Target, UPF0235 protein S225a_22320 from Candidatus Brocadiales: MIIIREVDGGVIVSVKVQPNASKDRVVGMHADQIKIAVTVAPEKGKANKAVIKVLSRLLGIKNSDIQIISGETSRDKKVFIKNISEEDINRVI

Starting antibody Fv, with heavy (HC) and light (LC) chains each numbered sequentially: VH: QVQLLESGAVLARPGTSVKISCKASGFSLIDYTMHWVKQRPGQGLEWIGGNNLHKRKIMYDPKFQGRVTITADTSTSTVFMELSSLRSEDTAVYYCARDNGLSLDYWGQGTLVTVSS VL: DIQMTQSPSSLSASVGDRVTITCKASQDIEDGISWYQQKPEKAPKSLIYYAAKLEDGVPSRFSGSGSGTDYTLTISSLQPEDFATYYCLQQYSSLLTFGGGTKVEIK

This is the structural model for those sequences.
Amino acid sequence: MIIIREVDGGVIVSVKVQPNASKDRVVGMHADQIKIAVTVAPEKGKANKAVIKVLSRLLGIKNSDIQIISGETSRDKKVFIKNISEEDINRVI
Amino acid sequence: QVQLLESGAVLARPGTSVKISCKASGFSLIDYTMHWVKQRPGQGLEWIGGNNLHKRKIMYDPKFQGRVTITADTSTSTVFMELSSLRSEDTAVYYCARDNGLSLDYWGQGTLVTVSS
Amino acid sequence: DIQMTQSPSSLSASVGDRVTITCKASQDIEDGISWYQQKPEKAPKSLIYYAAKLEDGVPSRFSGSGSGTDYTLTISSLQPEDFATYYCLQQYSSLLTFGGGTKVEIK
Repeated sequence: MIIIREVDGGVIVSVKVQPNASKDRVVGMHADQIKIAVTVAPEKGKANKAVIKVLSRLLGIKNSDIQIISGETSRDKKVFIKNISEEDINRVI
Repeated sequence: QVQLLESGAVLARPGTSVKISCKASGFSLIDYTMHWVKQRPGQGLEWIGGNNLHKRKIMYDPKFQGRVTITADTSTSTVFMELSSLRSEDTAVYYCARDNGLSLDYWGQGTLVTVSS
Repeated sequence: DIQMTQSPSSLSASVGDRVTITCKASQDIEDGISWYQQKPEKAPKSLIYYAAKLEDGVPSRFSGSGSGTDYTLTISSLQPEDFATYYCLQQYSSLLTFGGGTKVEIK
């Protein structure tokens, strides 16, 4: 359902950000993206930090293992997650 | 901070083996893939192989399969490359490099291996 | 195996010139490319990752672009310290492949 690319060092996932939500959380898989709700306003830097924090908590990994590699100023982002497999993602989403 | 320190230059005869080392400091080896890269004098970079220490998976370029062995000792934070049945075309500088998943972000200083007849 | 065809193999340019180096992959590599600078007798240095992301401390005159199979490293205004050989690397596959390199000589 979602597009997850496994690479040797981890995965690259497509994320859609939903700002101004009541709670920071993963909403679910939608089309080809992981939909992530964040409570912050649509200021891009705040949303990026919230996305990283949500994924860090969900996967049990450090913030430094998660990097926005595309779409820093867009609701459509690509995120690199270090040392995580597609199976690891599917297990928690 | 992050450093990769390779072993010293080697002079070897054809048909023998060489084992070179790369000592890592400032990070944990188990969180990275460590690669070996060959460069012959005046020529380009050539990937030899890599050890994904997190997944415990080793990959080699087919050109080196059967002659190269990549190993690691996490207790000493050291990775190794052994090349056997040495030939004159194995004369090169050999680099170790750390792969963060997106690039080879840190490199050793290179180890010159000279194979003389 | 993914082939990386890098061009040109060498070039000469003047200080201030715009320099363009290209790598063409034998298949779509989905931005899984990085670029390296190597000065004589030194280890390579990472410049750009994920096609267009600049490594920390790399001058902004360096940029990366492209998608799919066609990728470009650009130096917008060549400086004397940019004399070096440049390499692309694909990491889309777990079998890594370097481009053949581009030697940049400054007149």

All structures and binding outcomes here are computed, and none has been checked by experiment.

## Candidate 1

Computationally, the binder carrying HC H54K and HC N100Y compares very unfavorably with its parent, the starting design. In the parent, HC H54 hydrogen-bonds to the backbone of target N83, while HC N100 grazes target F80 and K82. The candidate cannot be placed reliably, so the cause is uncertain.

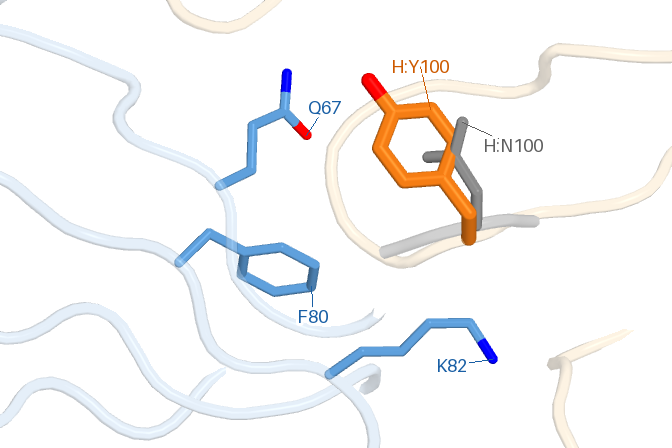
HC N100Y beside target Q67, F80 and K82, with the old side chain gray, the new one orange and target residues blue. Each close-up shows one of several predicted models, with close polar atoms joined by dashes; the description keeps to bonds found in a majority of the models.

## Candidate 2

With HC L102F and LC E30L, predicted affinity worsens sharply, and no dependable pose emerges. Leucine cannot keep the LC E30 salt bridge to target R5, and phenylalanine may be too bulky where HC L102 meets target I69 and F80.

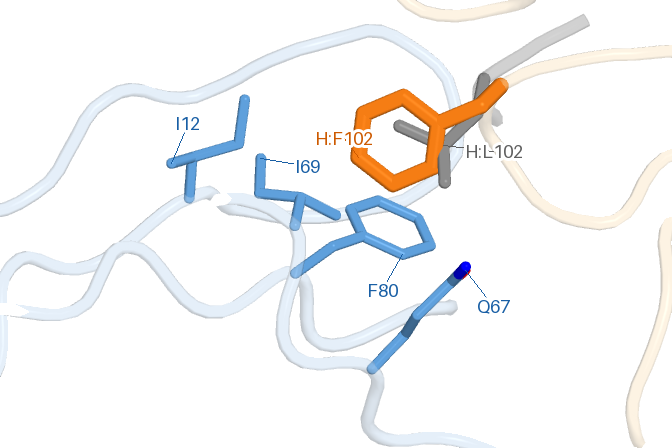
HC L102F with target I12, Q67, I69 and F80.

## Candidate 3

For HC H54S and LC I29E, the prediction is greatly reduced binding. The pose is unresolved, but serine may be too short to replace histidine against target N83. LC I29 only brushes target R5, so its role may be to support its own loop.

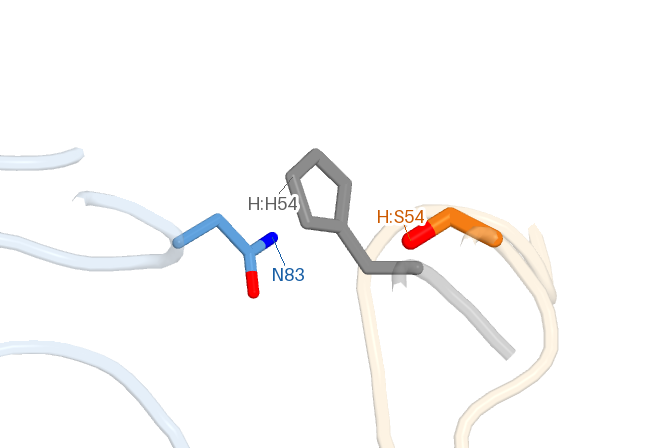
HC H54S laid onto the parent's pose, beside target N83.

## Candidate 4

In silico, LC E30D and LC Y92L should lower affinity. Both positions still contact target R5, and the shorter aspartate adds a salt bridge to target K78. However, the backbone of LC position 30 loses its hydrogen bond to R5, and HC N52 loosens against target D8, which may outweigh that gain.

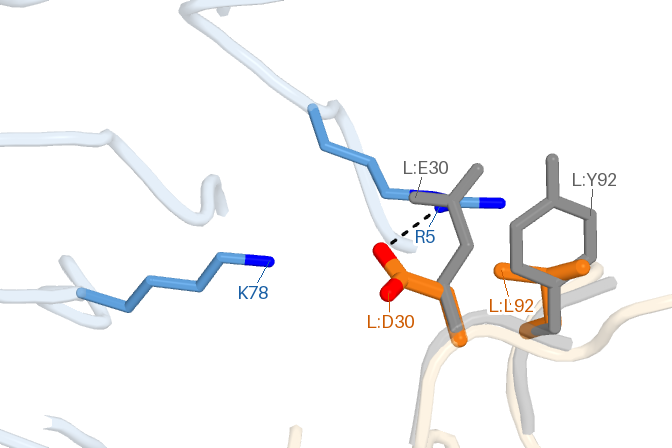
LC E30D and LC Y92L with target R5 and K78.

## Candidate 5

With HC D31G and LC Y92E in place, the binder is expected to bind far worse, and its placement is uncertain. Glycine may loosen the backbone that hydrogen-bonds to target K82 and N83, while glutamate removes the ring lying against target R5.

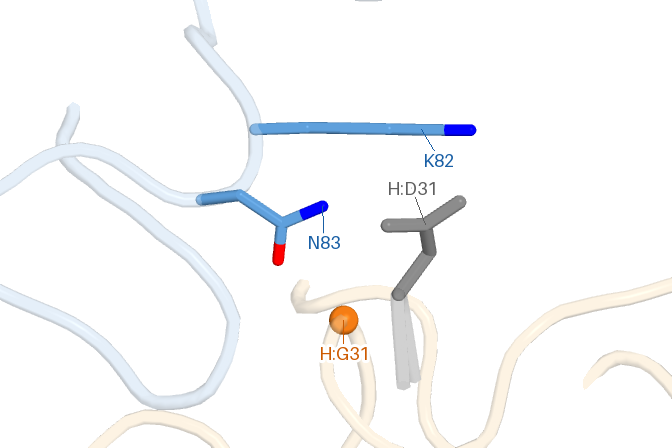
HC D31G with target K82 and N83.

## Candidate 6

Computationally, the binder carrying HC Y32L, HC G101P and LC G32I compares favorably with the parent and replaces it. Both glycines made only faint contact. Now HC P101 rests on target G9 and F80, and LC I32 on target I12, which HC L102 and LC Y50 also reach.

This broader nonpolar contact may offset losses at target K82, where HC L32 makes less contact than tyrosine and HC D31 loses a backbone hydrogen bond.

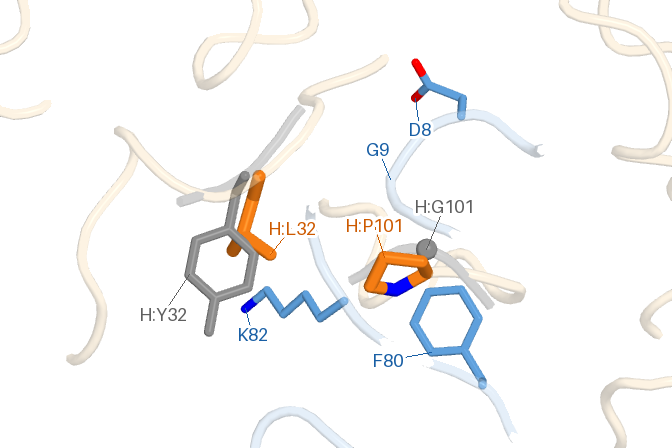
HC G101P and HC Y32L with target D8, G9, F80 and K82.

## Candidate 7

With HC H54P and LC Y92L, predicted affinity worsens. Proline keeps little of histidine's contact with target N83. Leucine stays against target R5 but lacks the hydrogen bond that tyrosine makes in this parent. Either loss could contribute.

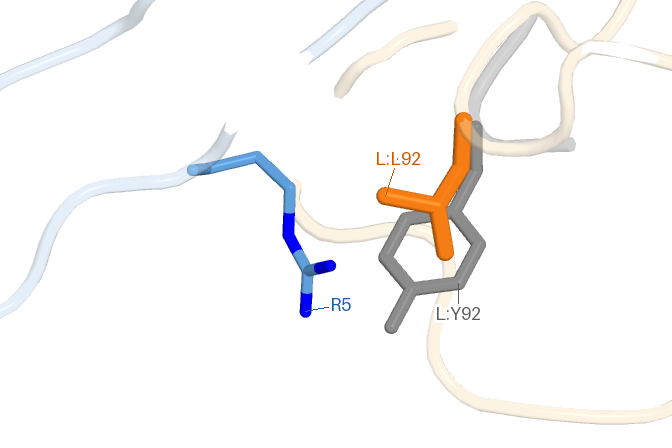
LC Y92L beside target R5.

## Candidate 8

For HC H54F and LC I32G, the prediction is much weaker binding, with no trustworthy pose. Glycine removes the side chain covering target I12, and phenylalanine may suit the polar target N83 less well than histidine does.

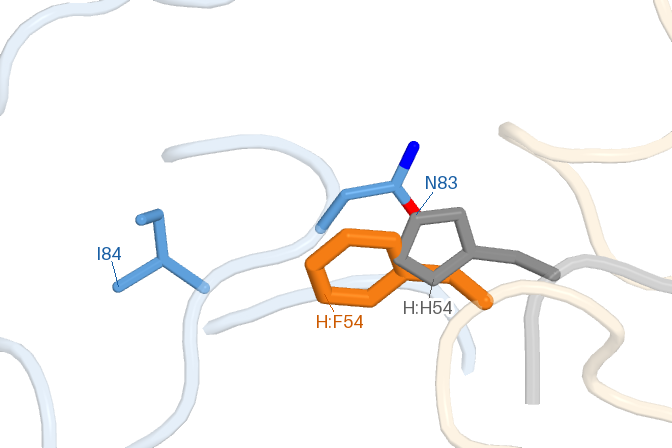
HC H54F with target N83 and I84.

## Candidate 9

In silico, HC D31E and LC I32W should lower affinity substantially. The model settles on no clear arrangement. Tryptophan may overfill the space isoleucine occupies beside target I12, although lengthening HC D31, whose backbone bonds to target N83, could also matter.

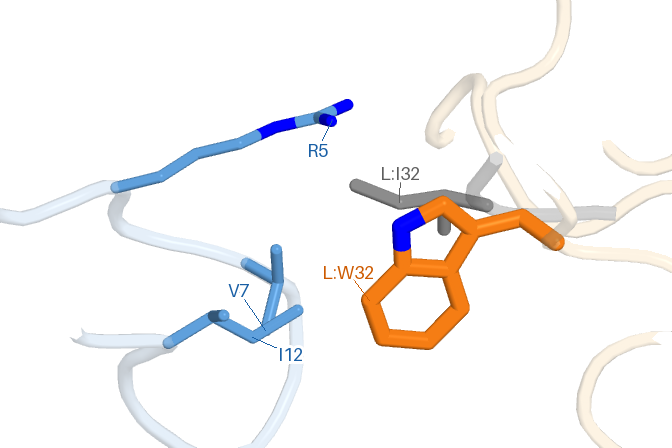
LC I32W with target R5, V7 and I12.

## Candidate 10

With HC P101G and LC E30D in place, the binder is expected to bind worse. The salt bridge to target R5 survives, but glycine gives up proline's close fit against target G9 and F80. HC L102 also leaves target I12, and LC Y50 leaves target S70. Thinner packing may be responsible, though neither mutation is tested alone.

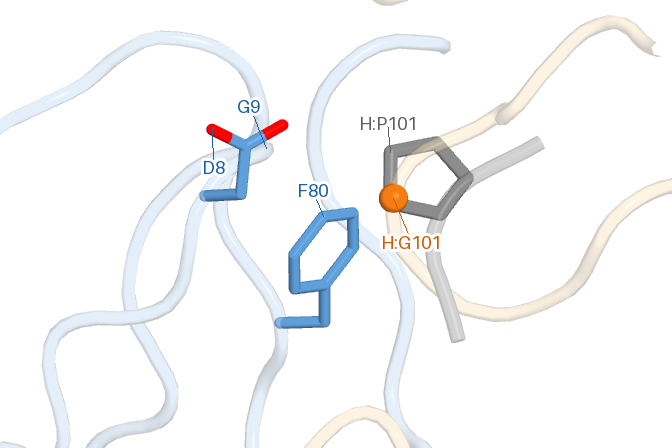
HC P101G with target D8, G9 and F80.

## Candidate 11

Computationally, the binder carrying LC K53R and LC Y92L compares favorably and becomes the parent. Arginine keeps lysine's salt bridge to target E72 and its contact with target I69, and adds a hydrogen bond to the I69 backbone. HC N52 also regains a bond to the backbone of target D8. These gains plausibly outweigh the hydrogen bond to target R5 lost with tyrosine.

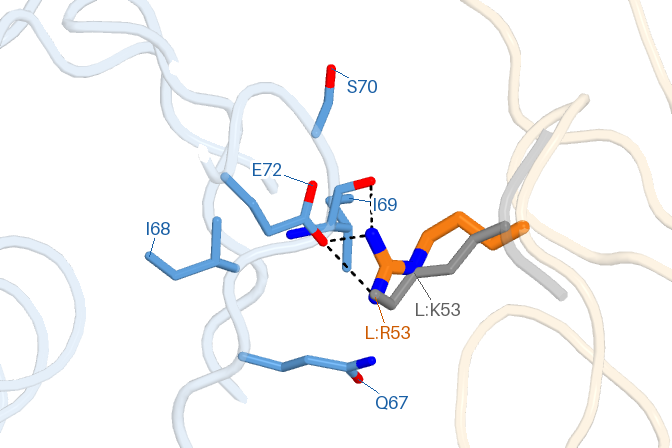
LC K53R with target Q67, I68, I69, S70 and E72.

## Candidate 12

With HC D31E, HC L102I and LC Y50N, predicted affinity falls steeply. In the parent, HC L102 and LC Y50 together cover target I12, I69 and F80. Reshaping one and making the other small and polar could expose that patch, but without a reliable pose this is conjecture, and HC D31E may contribute.

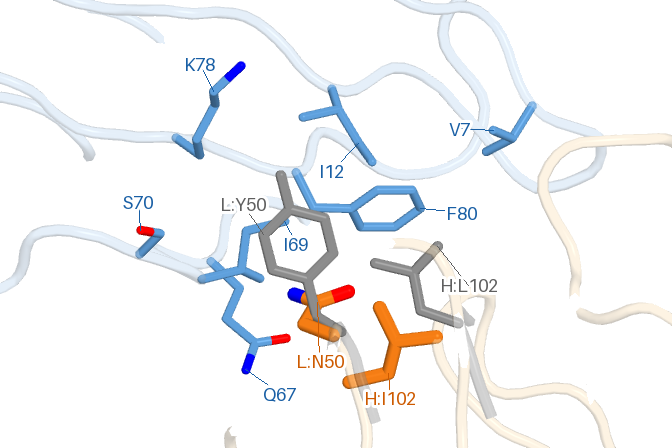
HC L102I and LC Y50N laid onto the parent's pose, near target I12, I69, S70 and F80.

## Candidate 13

For LC E30R and LC L92F, the prediction is strongly reduced binding. LC F92 stays against target R5 and bonds to it through its backbone. LC R30 finds the backbone of target I4 but loses the R5 salt bridge. Reversing the charge beside that arginine is the likelier cause.

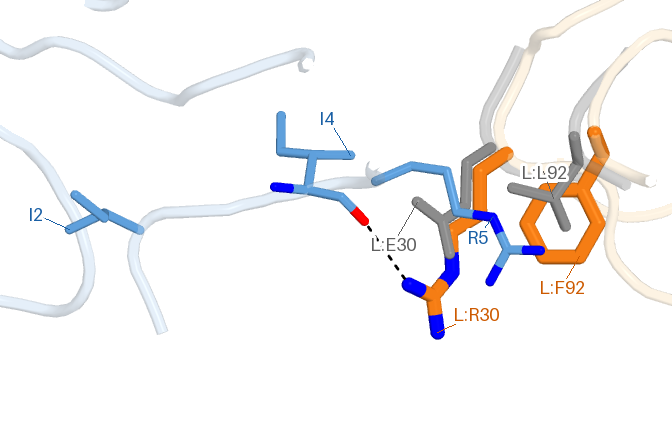
LC L92F and LC E30R with target I2, I4 and R5.

## Candidate 14

In silico, HC L32Y and HC P101G should raise affinity, and both reversions are carried forward. Tyrosine again lies against target K82, and HC D31 recovers its backbone bond there. HC K55 gains a bond to the backbone of target D8, while HC L102 shifts from target I12 to I69. Together these appear to outweigh losing proline's contact with target F80.

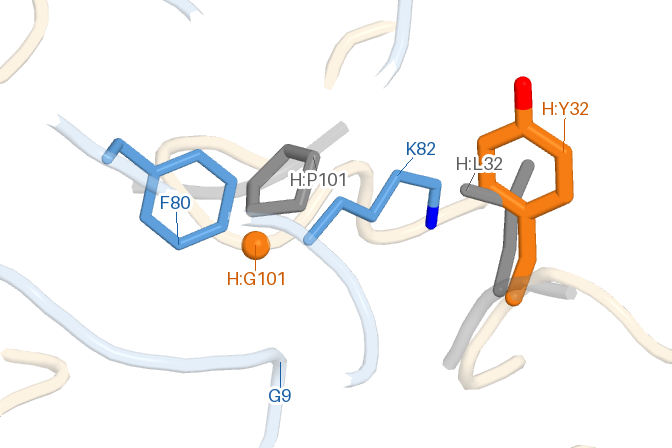
HC P101G and HC L32Y with target G9, F80 and K82.

## Candidate 15

With HC K55Q and HC D99S in place, the binder is expected to bind far worse. Serine replaces a like charge near target D8 with a hydrogen bond, and HC H35 adds another. Yet glutamine drops lysine's bond to the D8 backbone, and HC N52 loses its whole grip on D8, which may matter more.

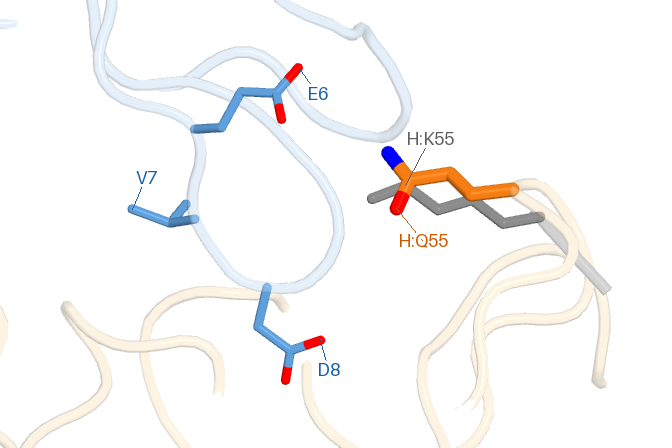
HC K55Q with target E6, V7 and D8.

## Best design

Candidate 14 is the overall best, predicted to bind far better than the start. It retains LC G32I, LC K53R and LC Y92L.

Its sequence: VH: QVQLLESGAVLARPGTSVKISCKASGFSLIDYTMHWVKQRPGQGLEWIGGNNLHKRKIMYDPKFQGRVTITADTSTSTVFMELSSLRSEDTAVYYCARDNGLSLDYWGQGTLVTVSS VL: DIQMTQSPSSLSASVGDRVTITCKASQDIEDIISWYQQKPEKAPKSLIYYAARLEDGVPSRFSGSGSGTDYTLTISSLQPEDFATYYCLQQLSSLLTFGGGTKVEIK

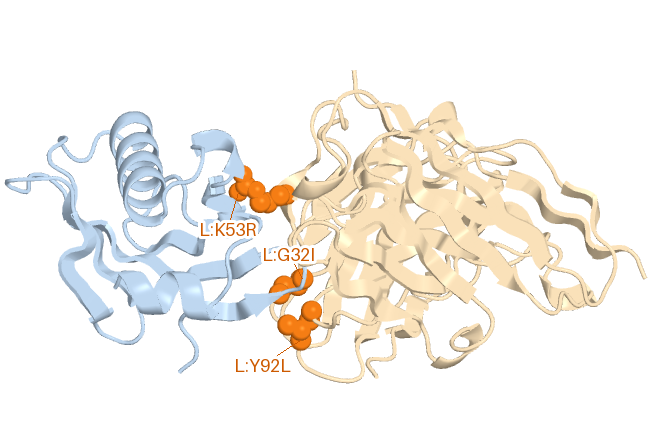
The final complex, with the target pale blue, the binder pale orange and side chains that differ from the start as orange spheres.

## What the target wants

The predictions favor hydrophobic cover over target I12, I69 and F80, supplied by aliphatic LC I32 and HC L102 and aromatic LC Y50. Around it they favor complementary charges: LC E30 facing target R5, which LC L92 also contacts, and LC R53 reaching target E72 and the nearby backbone.

Polar HC T33, N52 and K55 hold target D8, while the HC D31 backbone and the rings of HC Y32 and H54 meet target K82 and N83.

Because mutations come in groups, individual effects remain inferences. Still, the predictions argue against removing the negative charge at LC E30, replacing HC H54, putting large rings at LC I32 or HC L102, or relieving repulsion at target D8 at the cost of its existing hydrogen bonds.